A binder for this site had to cover a chemically mixed surface. Nonpolar side chains lay among charged ones across a helix, a short strand and the tail of the chain, and backbone groups that lose their water on binding generally need new hydrogen-bond partners. The target was a YraN family protein from Marivivens, possibly a single domain of it, and the binder was a nanobody of 119 residues. All structures and changes in binding described here came from computation, and none was measured in a laboratory.

The target sequence was: MTAKARRGSLAYHSGVAAEGIVERAYEERGAEIIERRWRGRAGEIDLIARHQNLTVFIEVKASSRHDTAAMHLRKRQLERICLSACDYMAKHAKGKAMRIDLATVDGAGQVRVYENISFDL

The starting nanobody was: QVQLVESGGGLVQAGGSLRLSCAASGITLSIYIVGWYRQAPGKERELVAGIYPMGGSMYYADSVKGRFTISRDNAKNTVYLQMNSLKPEDTAVYYCAARDIRDLDSSYWGQGTQVTVSS

Residues are numbered sequentially along each chain, not by an antibody scheme. In the starting model, the binder's CDR2 loop lay against the target's helix near Cys86 and its strand near Met98, while CDR3 reached along the helix toward Lys75. The binder's Ile33, Tyr37, Leu47 and Trp109 met the target's tail at Phe119 and Leu121. Each round made one mutation in the parent sequence, meaning the best design up to that point, and was compared with it.

Round 1 made the mutation P53W in CDR2, where proline rested against the target's Cys86. The variant ranked worse. Tryptophan kept that contact and also reached the target's Leu83, so touching more of the helix was not enough. The large ring may have fitted awkwardly, or the loop may have missed the rigidity of proline.

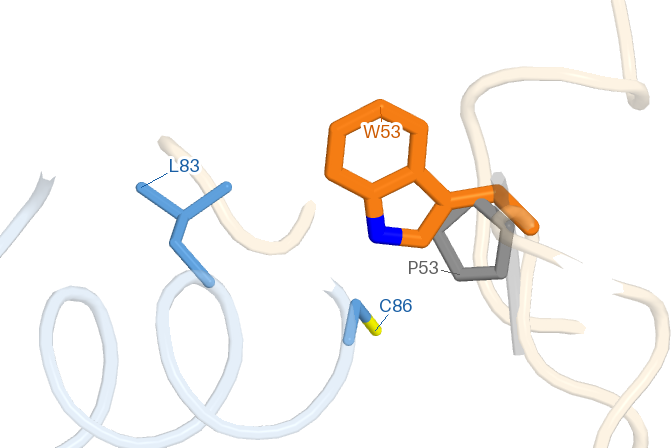
P53W beside the target's Leu83 and Cys86, with the old side chain in gray, the new one in orange and target residues in blue. Throughout, dashed lines are the polar contacts of just the one model drawn; the text goes by what most predictions agree on, which may be fewer bonds.

In round 2, Y52V replaced a CDR2 tyrosine that lay against the target's Cys86, Met98, Ser118 and Phe119 and hydrogen-bonded to Ser118. Predicted affinity fell steeply. The complex could not be modelled reliably, leaving no new contacts to interpret. Valine is short and has no hydroxyl, so it probably could not bridge helix, strand and tail as tyrosine had.

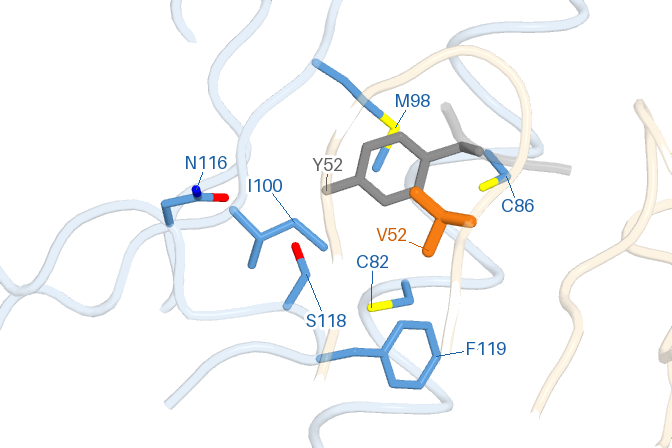
Y52V with nearby target residues, including Cys86, Met98, Ser118 and Phe119.

Round 3 tried Y52M, exchanging the same ring and its bond to the target's Ser118 for a flexible, sulfur-containing chain. This was a far poorer predicted binder. Methionine still reached the target's Cys86, Met98 and Phe119, but not Ser118, and the backbone hydrogen bond from the binder's Gly55 to the target's Gly95 disappeared. Nonpolar contact alone seemed insufficient here.

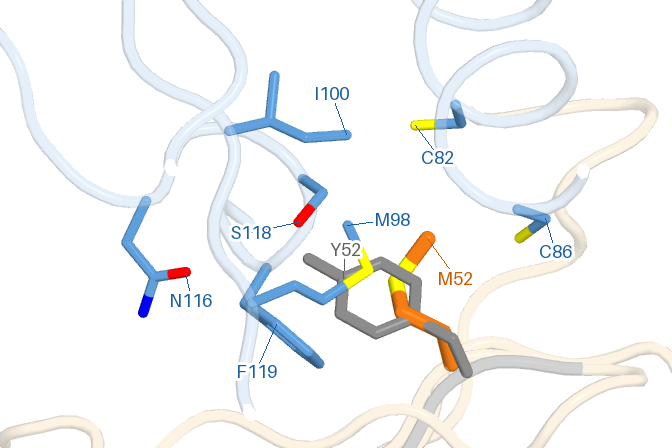
Y52M among the target's Cys86, Met98, Ser118 and Phe119.

That CDR2 glycine, with its backbone bond to the target's Gly95, was the subject of round 4, G55L. Predicted binding was weaker. Leucine touched the target's Ala90 and Lys94, but the bond was gone, as was the contact of the binder's Met54 with the target's Cys86. Glycine allows close approaches and unusual backbone angles, and adding a side chain probably displaced the loop.

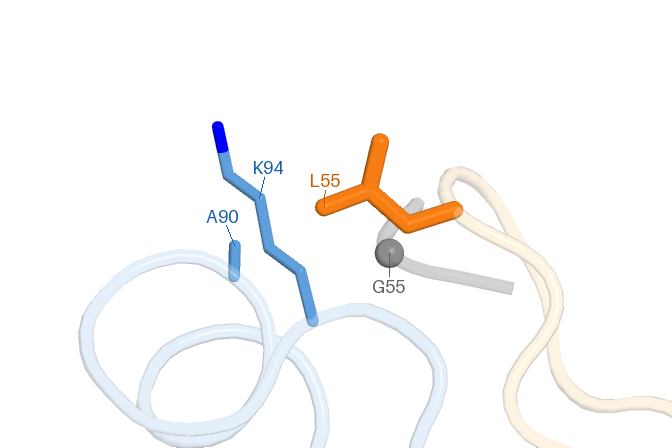
G55L next to the target's Ala90 and Lys94.

Round 5 moved to CDR3 with R99L. The binder's Arg99 had hydrogen-bonded to the backbone of the target's Ser118 and Asp120 while lying against Leu121. The mutant ranked far worse. Leucine preserved the Leu121 contact, but its side chain cannot form hydrogen bonds, and a new backbone bond from the binder's Asp103 to the target's Glu79 did not compensate. Arginine's value likely lay in its polar tip, which paired with the backbone of the tail.

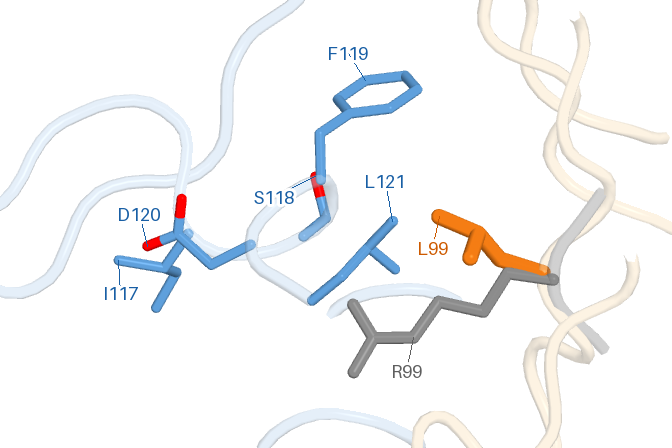
R99L beside the target's tail, from Ile117 to Leu121.

The mutation in round 6, D105S, removed a CDR3 aspartate that formed a salt bridge with the target's Lys75. Predicted affinity was essentially unchanged, and the parent sequence was kept. Serine only grazed the target's Lys75 and Glu79. Salt bridges near solvent often contribute little because water serves both charges nearly as well, which may have been the case here.

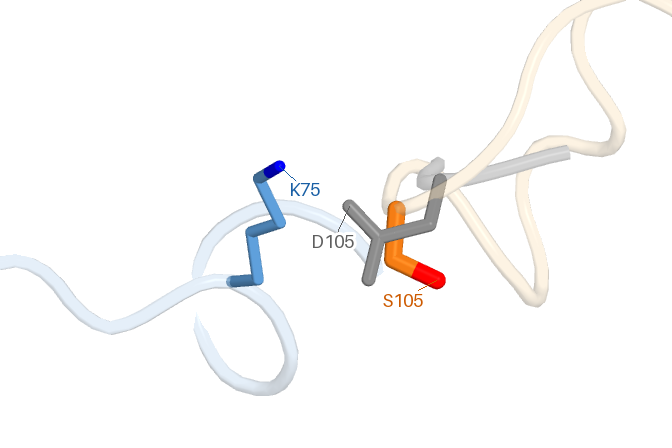
D105S near the target's Lys75.

Round 7 tested Y52H, placing a smaller aromatic ring where tyrosine had touched the target's Cys86, Met98 and Phe119 and bonded to Ser118. The design ranked worse. Histidine retained those contacts and the hydrogen bond, though it sat less closely against Ser118, and the binder's Arg99 gained a bond to the backbone of the target's Ile117. The smaller, more polar ring presumably filled this largely nonpolar space less well.

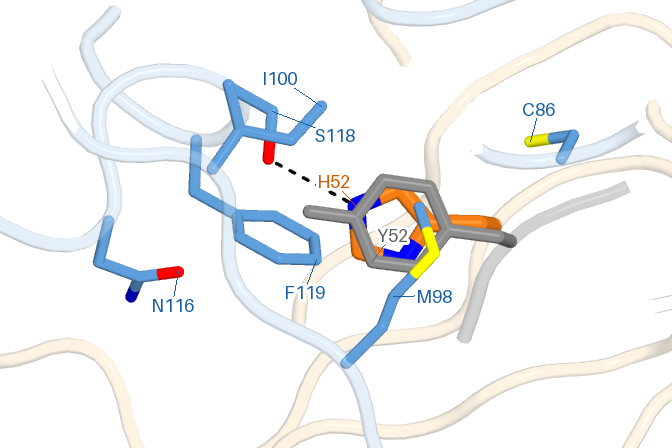
Y52H surrounded by the target's Cys86, Met98, Ser118 and Phe119.

With Y52L, round 8 put a branched aliphatic group in place of the tyrosine between the target's Cys86, Met98, Ser118 and Phe119. Predicted binding was much weaker. No trustworthy arrangement of the two proteins emerged. Like valine and methionine, leucine lacks both a flat ring and a hydrogen-bonding group like tyrosine's, and either absence could have mattered.

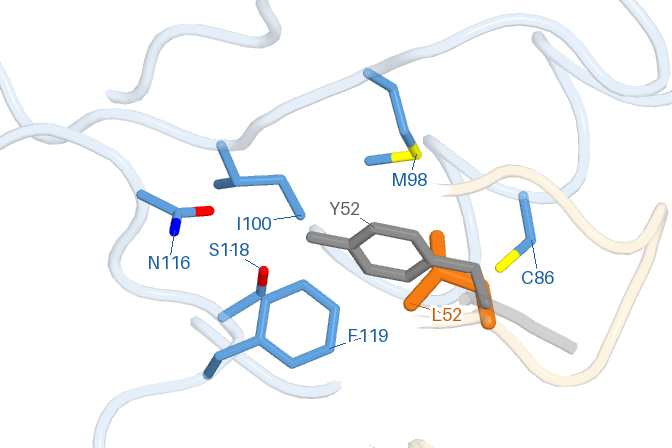
Y52L shown with the target's Cys86, Met98, Ser118 and Phe119.

Round 9 introduced M58T in CDR2, at a residue whose backbone hydrogen-bonded to the backbone of the target's Met98. Predicted affinity rose, and this variant became the parent sequence. Threonine made the same bond, so the contacts did not explain the gain. One possibility is that threonine, which favors extended backbone conformations, steadied this segment against the target's strand.

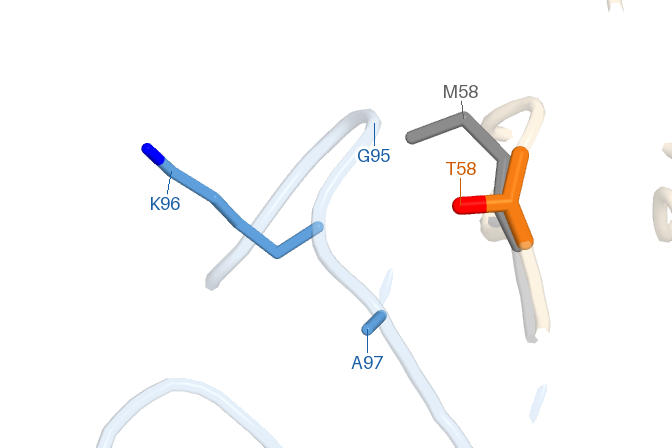
M58T alongside the target's Gly95, Lys96 and Ala97.

In round 10, T58Y altered the new threonine and offered another test of its backbone pairing with the target's Met98. The two designs ranked about equally, so threonine stayed. Tyrosine kept the pairing, added a backbone bond to the target's Lys96 and lay along Gly95, Lys96 and Ala97, while the binder's Tyr52 lost some contact with the target's Ser118. Tyrosine also suits strands, so backbone preference may have mattered more here than size.

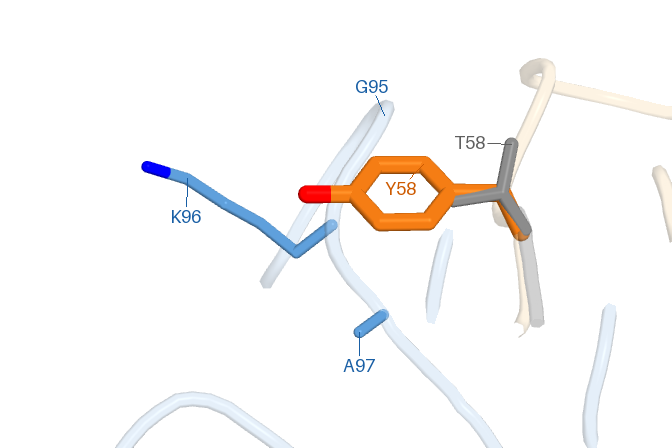
T58Y with the target's Gly95, Lys96 and Ala97.

Round 11 made G55W at the glycine whose backbone bonded to the target's Gly95. The result was a poorer predicted binder. Like leucine, tryptophan met the target's Ala90 and Lys94 and gave up the bond, and this time the binder's Pro53 lost touch with the target's Cys86. Both results suggested that bulk here disturbed the seating of CDR2.

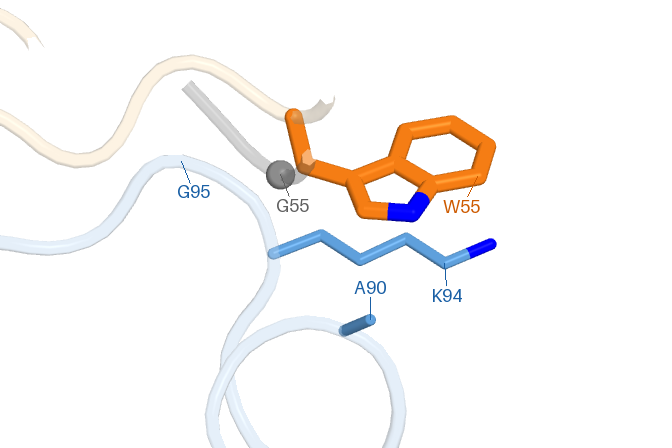
G55W near the target's Ala90, Lys94 and Gly95.

Round 12 brought S57E to a CDR2 serine that touched the target's Met98 and hydrogen-bonded to the backbone of Lys96. Predicted affinity dropped sharply. Glutamate contacted the target's Met89, Gly95, Lys96 and Met98 and bonded to the Gly95 backbone, while the binder's Gly55 lost its own bond there. Crowding a carboxylate among methionines and backbone groups probably cost more than the added contacts returned.

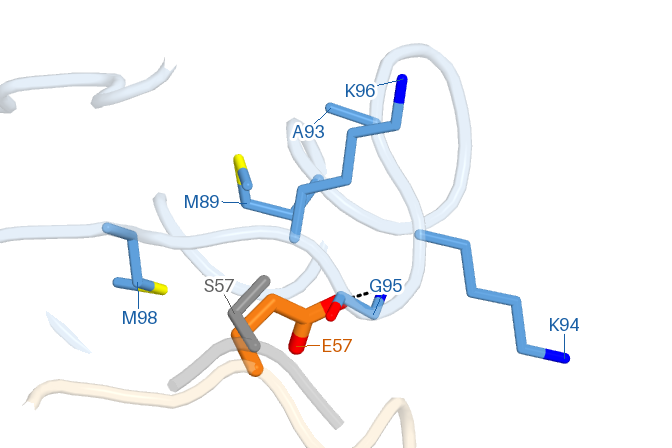
S57E among the target's Met89, Gly95, Lys96 and Met98.

A shorter acid followed in round 13, S57D, again replacing the serine beside the target's Lys96 and Met98. It ranked far worse than the parent sequence. Aspartate kept the bond to the Lys96 backbone and touched the target's Met89 and Met98, so lost contacts were not the explanation. The likely cost, shared with glutamate, was stripping water from a charge in a confined space.

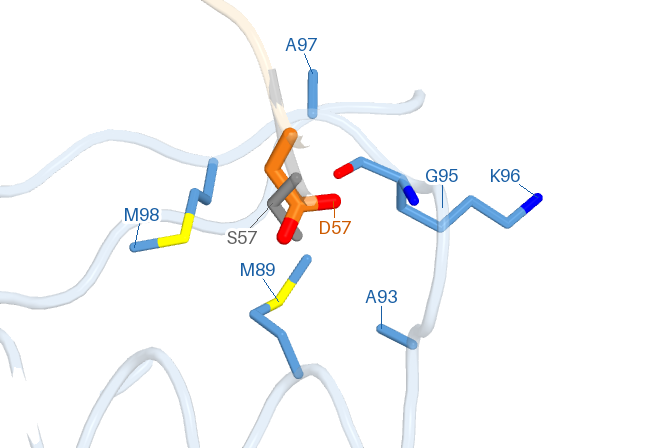
S57D beside the target's Met89, Lys96 and Met98.

Round 14 repeated Y52H, now in the parent sequence carrying Thr58, where tyrosine still met the target's Cys86, Met98, Ser118 and Phe119. Predicted binding was far weaker. Histidine again touched Cys86, Met98 and Phe119 and bonded to Ser118, supporting the inference that the bond could not make up for a smaller ring. Its contacts did not show why the penalty was larger this time.

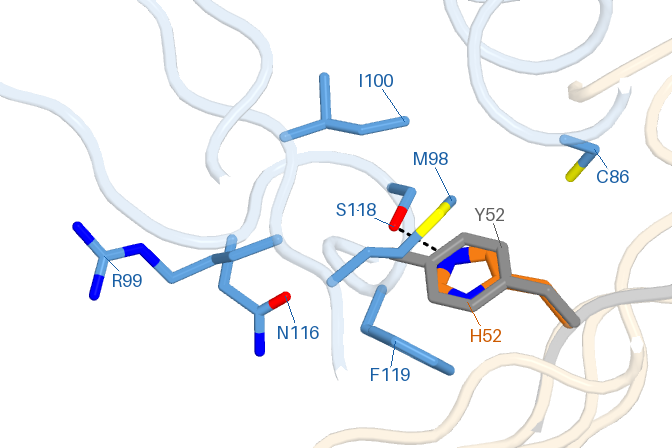
Y52H in the Thr58 background, with the target's Cys86, Met98, Ser118 and Phe119.

In round 15, R102N changed a CDR3 arginine that only brushed the target's Glu79 and Leu83. The ranking hardly moved, and arginine was retained. Asparagine was just as peripheral, although the binder's Met54 picked up a contact with the target's Leu83. Neither side chain appeared to contribute much.

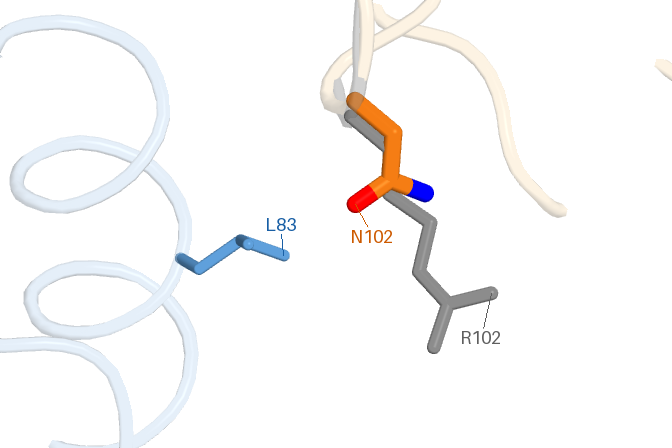
R102N near the target's Leu83.

Round 16 applied S57G, removing the side chain that touched the target's Met98 and bonded to the Lys96 backbone. The variant was a better predicted binder and became the parent sequence. Glycine itself made only faint contact, but its surroundings shifted. The binder's Ile33 reached the target's Cys82, its Tyr52 reached the target's Ile100, and its Gly55 switched backbone partners from the target's Gly95 to Ala90. Meanwhile, the binder's Pro53 and Met54 left the target's Cys86. Extra room or flexibility probably let the loop settle differently, consistent with the poor showing of the larger acids.

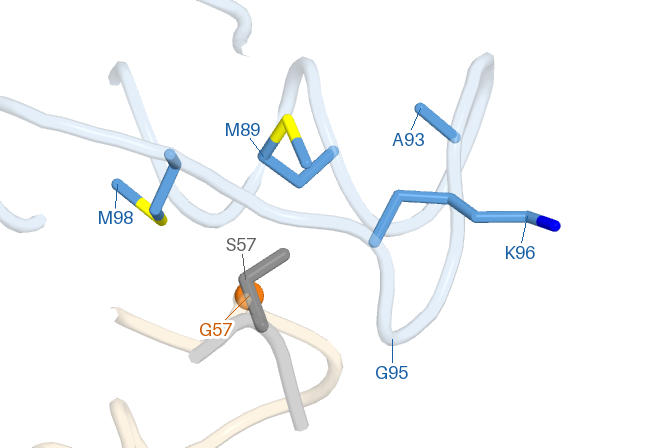
S57G with the target's Met89, Gly95, Lys96 and Met98.

Round 17 examined Y52R, at a tyrosine that now touched the target's Ile100 as well as Cys86, Met98, Ser118 and Phe119. Predicted affinity fell a long way. The model gave no dependable placement for the binder. Arginine can donate hydrogen bonds, but its charge was presumably ill suited to such nonpolar surroundings.

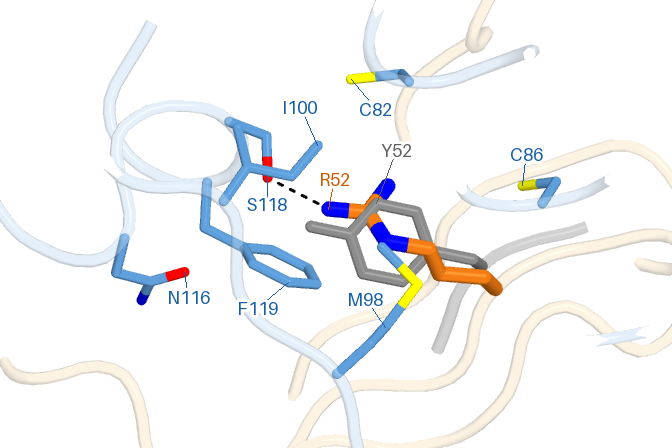
Y52R with the target's Cys86, Met98, Ile100, Ser118 and Phe119.

In round 18, L104V shortened a CDR3 leucine that lay against the target's Leu78 and Glu79 and bonded to Glu79 through its own backbone. Predicted binding stayed about level, and leucine remained. Valine preserved these interactions and also touched the target's Lys75, suggesting that either aliphatic side chain could cover this patch.

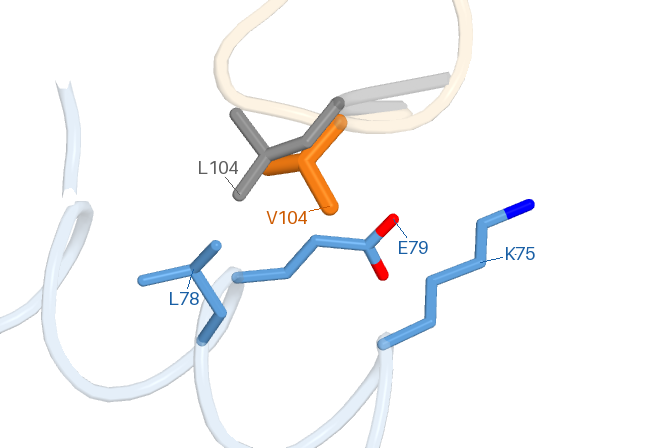
L104V against the target's Lys75, Leu78 and Glu79.

The best design overall came from round 16 and carried M58T and S57G. It ranked far better than the starting nanobody, and its interface was modelled with confidence.

Its sequence was: QVQLVESGGGLVQAGGSLRLSCAASGITLSIYIVGWYRQAPGKERELVAGIYPMGGGTYYADSVKGRFTISRDNAKNTVYLQMNSLKPEDTAVYYCAARDIRDLDSSYWGQGTQVTVSS

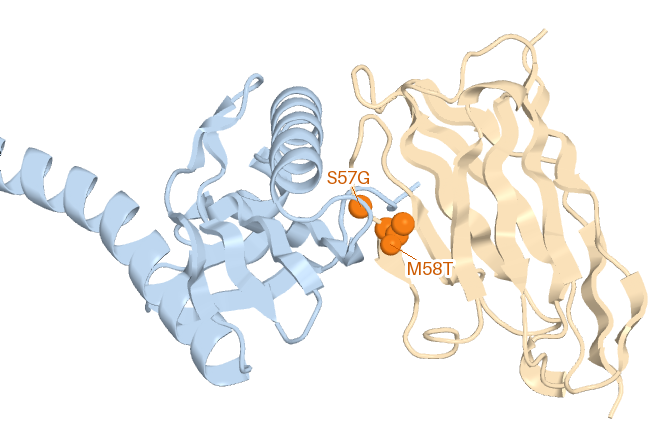
The whole final complex, with the target in pale blue, the binder in pale orange and the side chains that differ from the start as orange spheres.

For this target, the predictions favored two anchors on the binder. Tyr52 supplied a broad ring between the target's Cys86, Met98, Ile100 and Phe119, together with a hydrogen bond to Ser118. Arg99 supplied a long side chain able to hydrogen-bond to the backbone of the target's tail. Around them, the binder's Ile33, Tyr37, Leu47, Tyr59, Ile101 and Trp109 completed the modelled interface, although their importance was not tested.

In CDR2, the predictions favored glycine at positions 55 and 57 and a strand-friendly residue, threonine or tyrosine, at 58, whose backbone paired with the target's Lys96 and Met98. CDR3 positions 102, 104 and 105 tolerated the substitutions tried. The changes to avoid were aliphatic, smaller or charged replacements for Tyr52, loss of the polar tip of Arg99, bulk at 53 or 55, and acids at 57.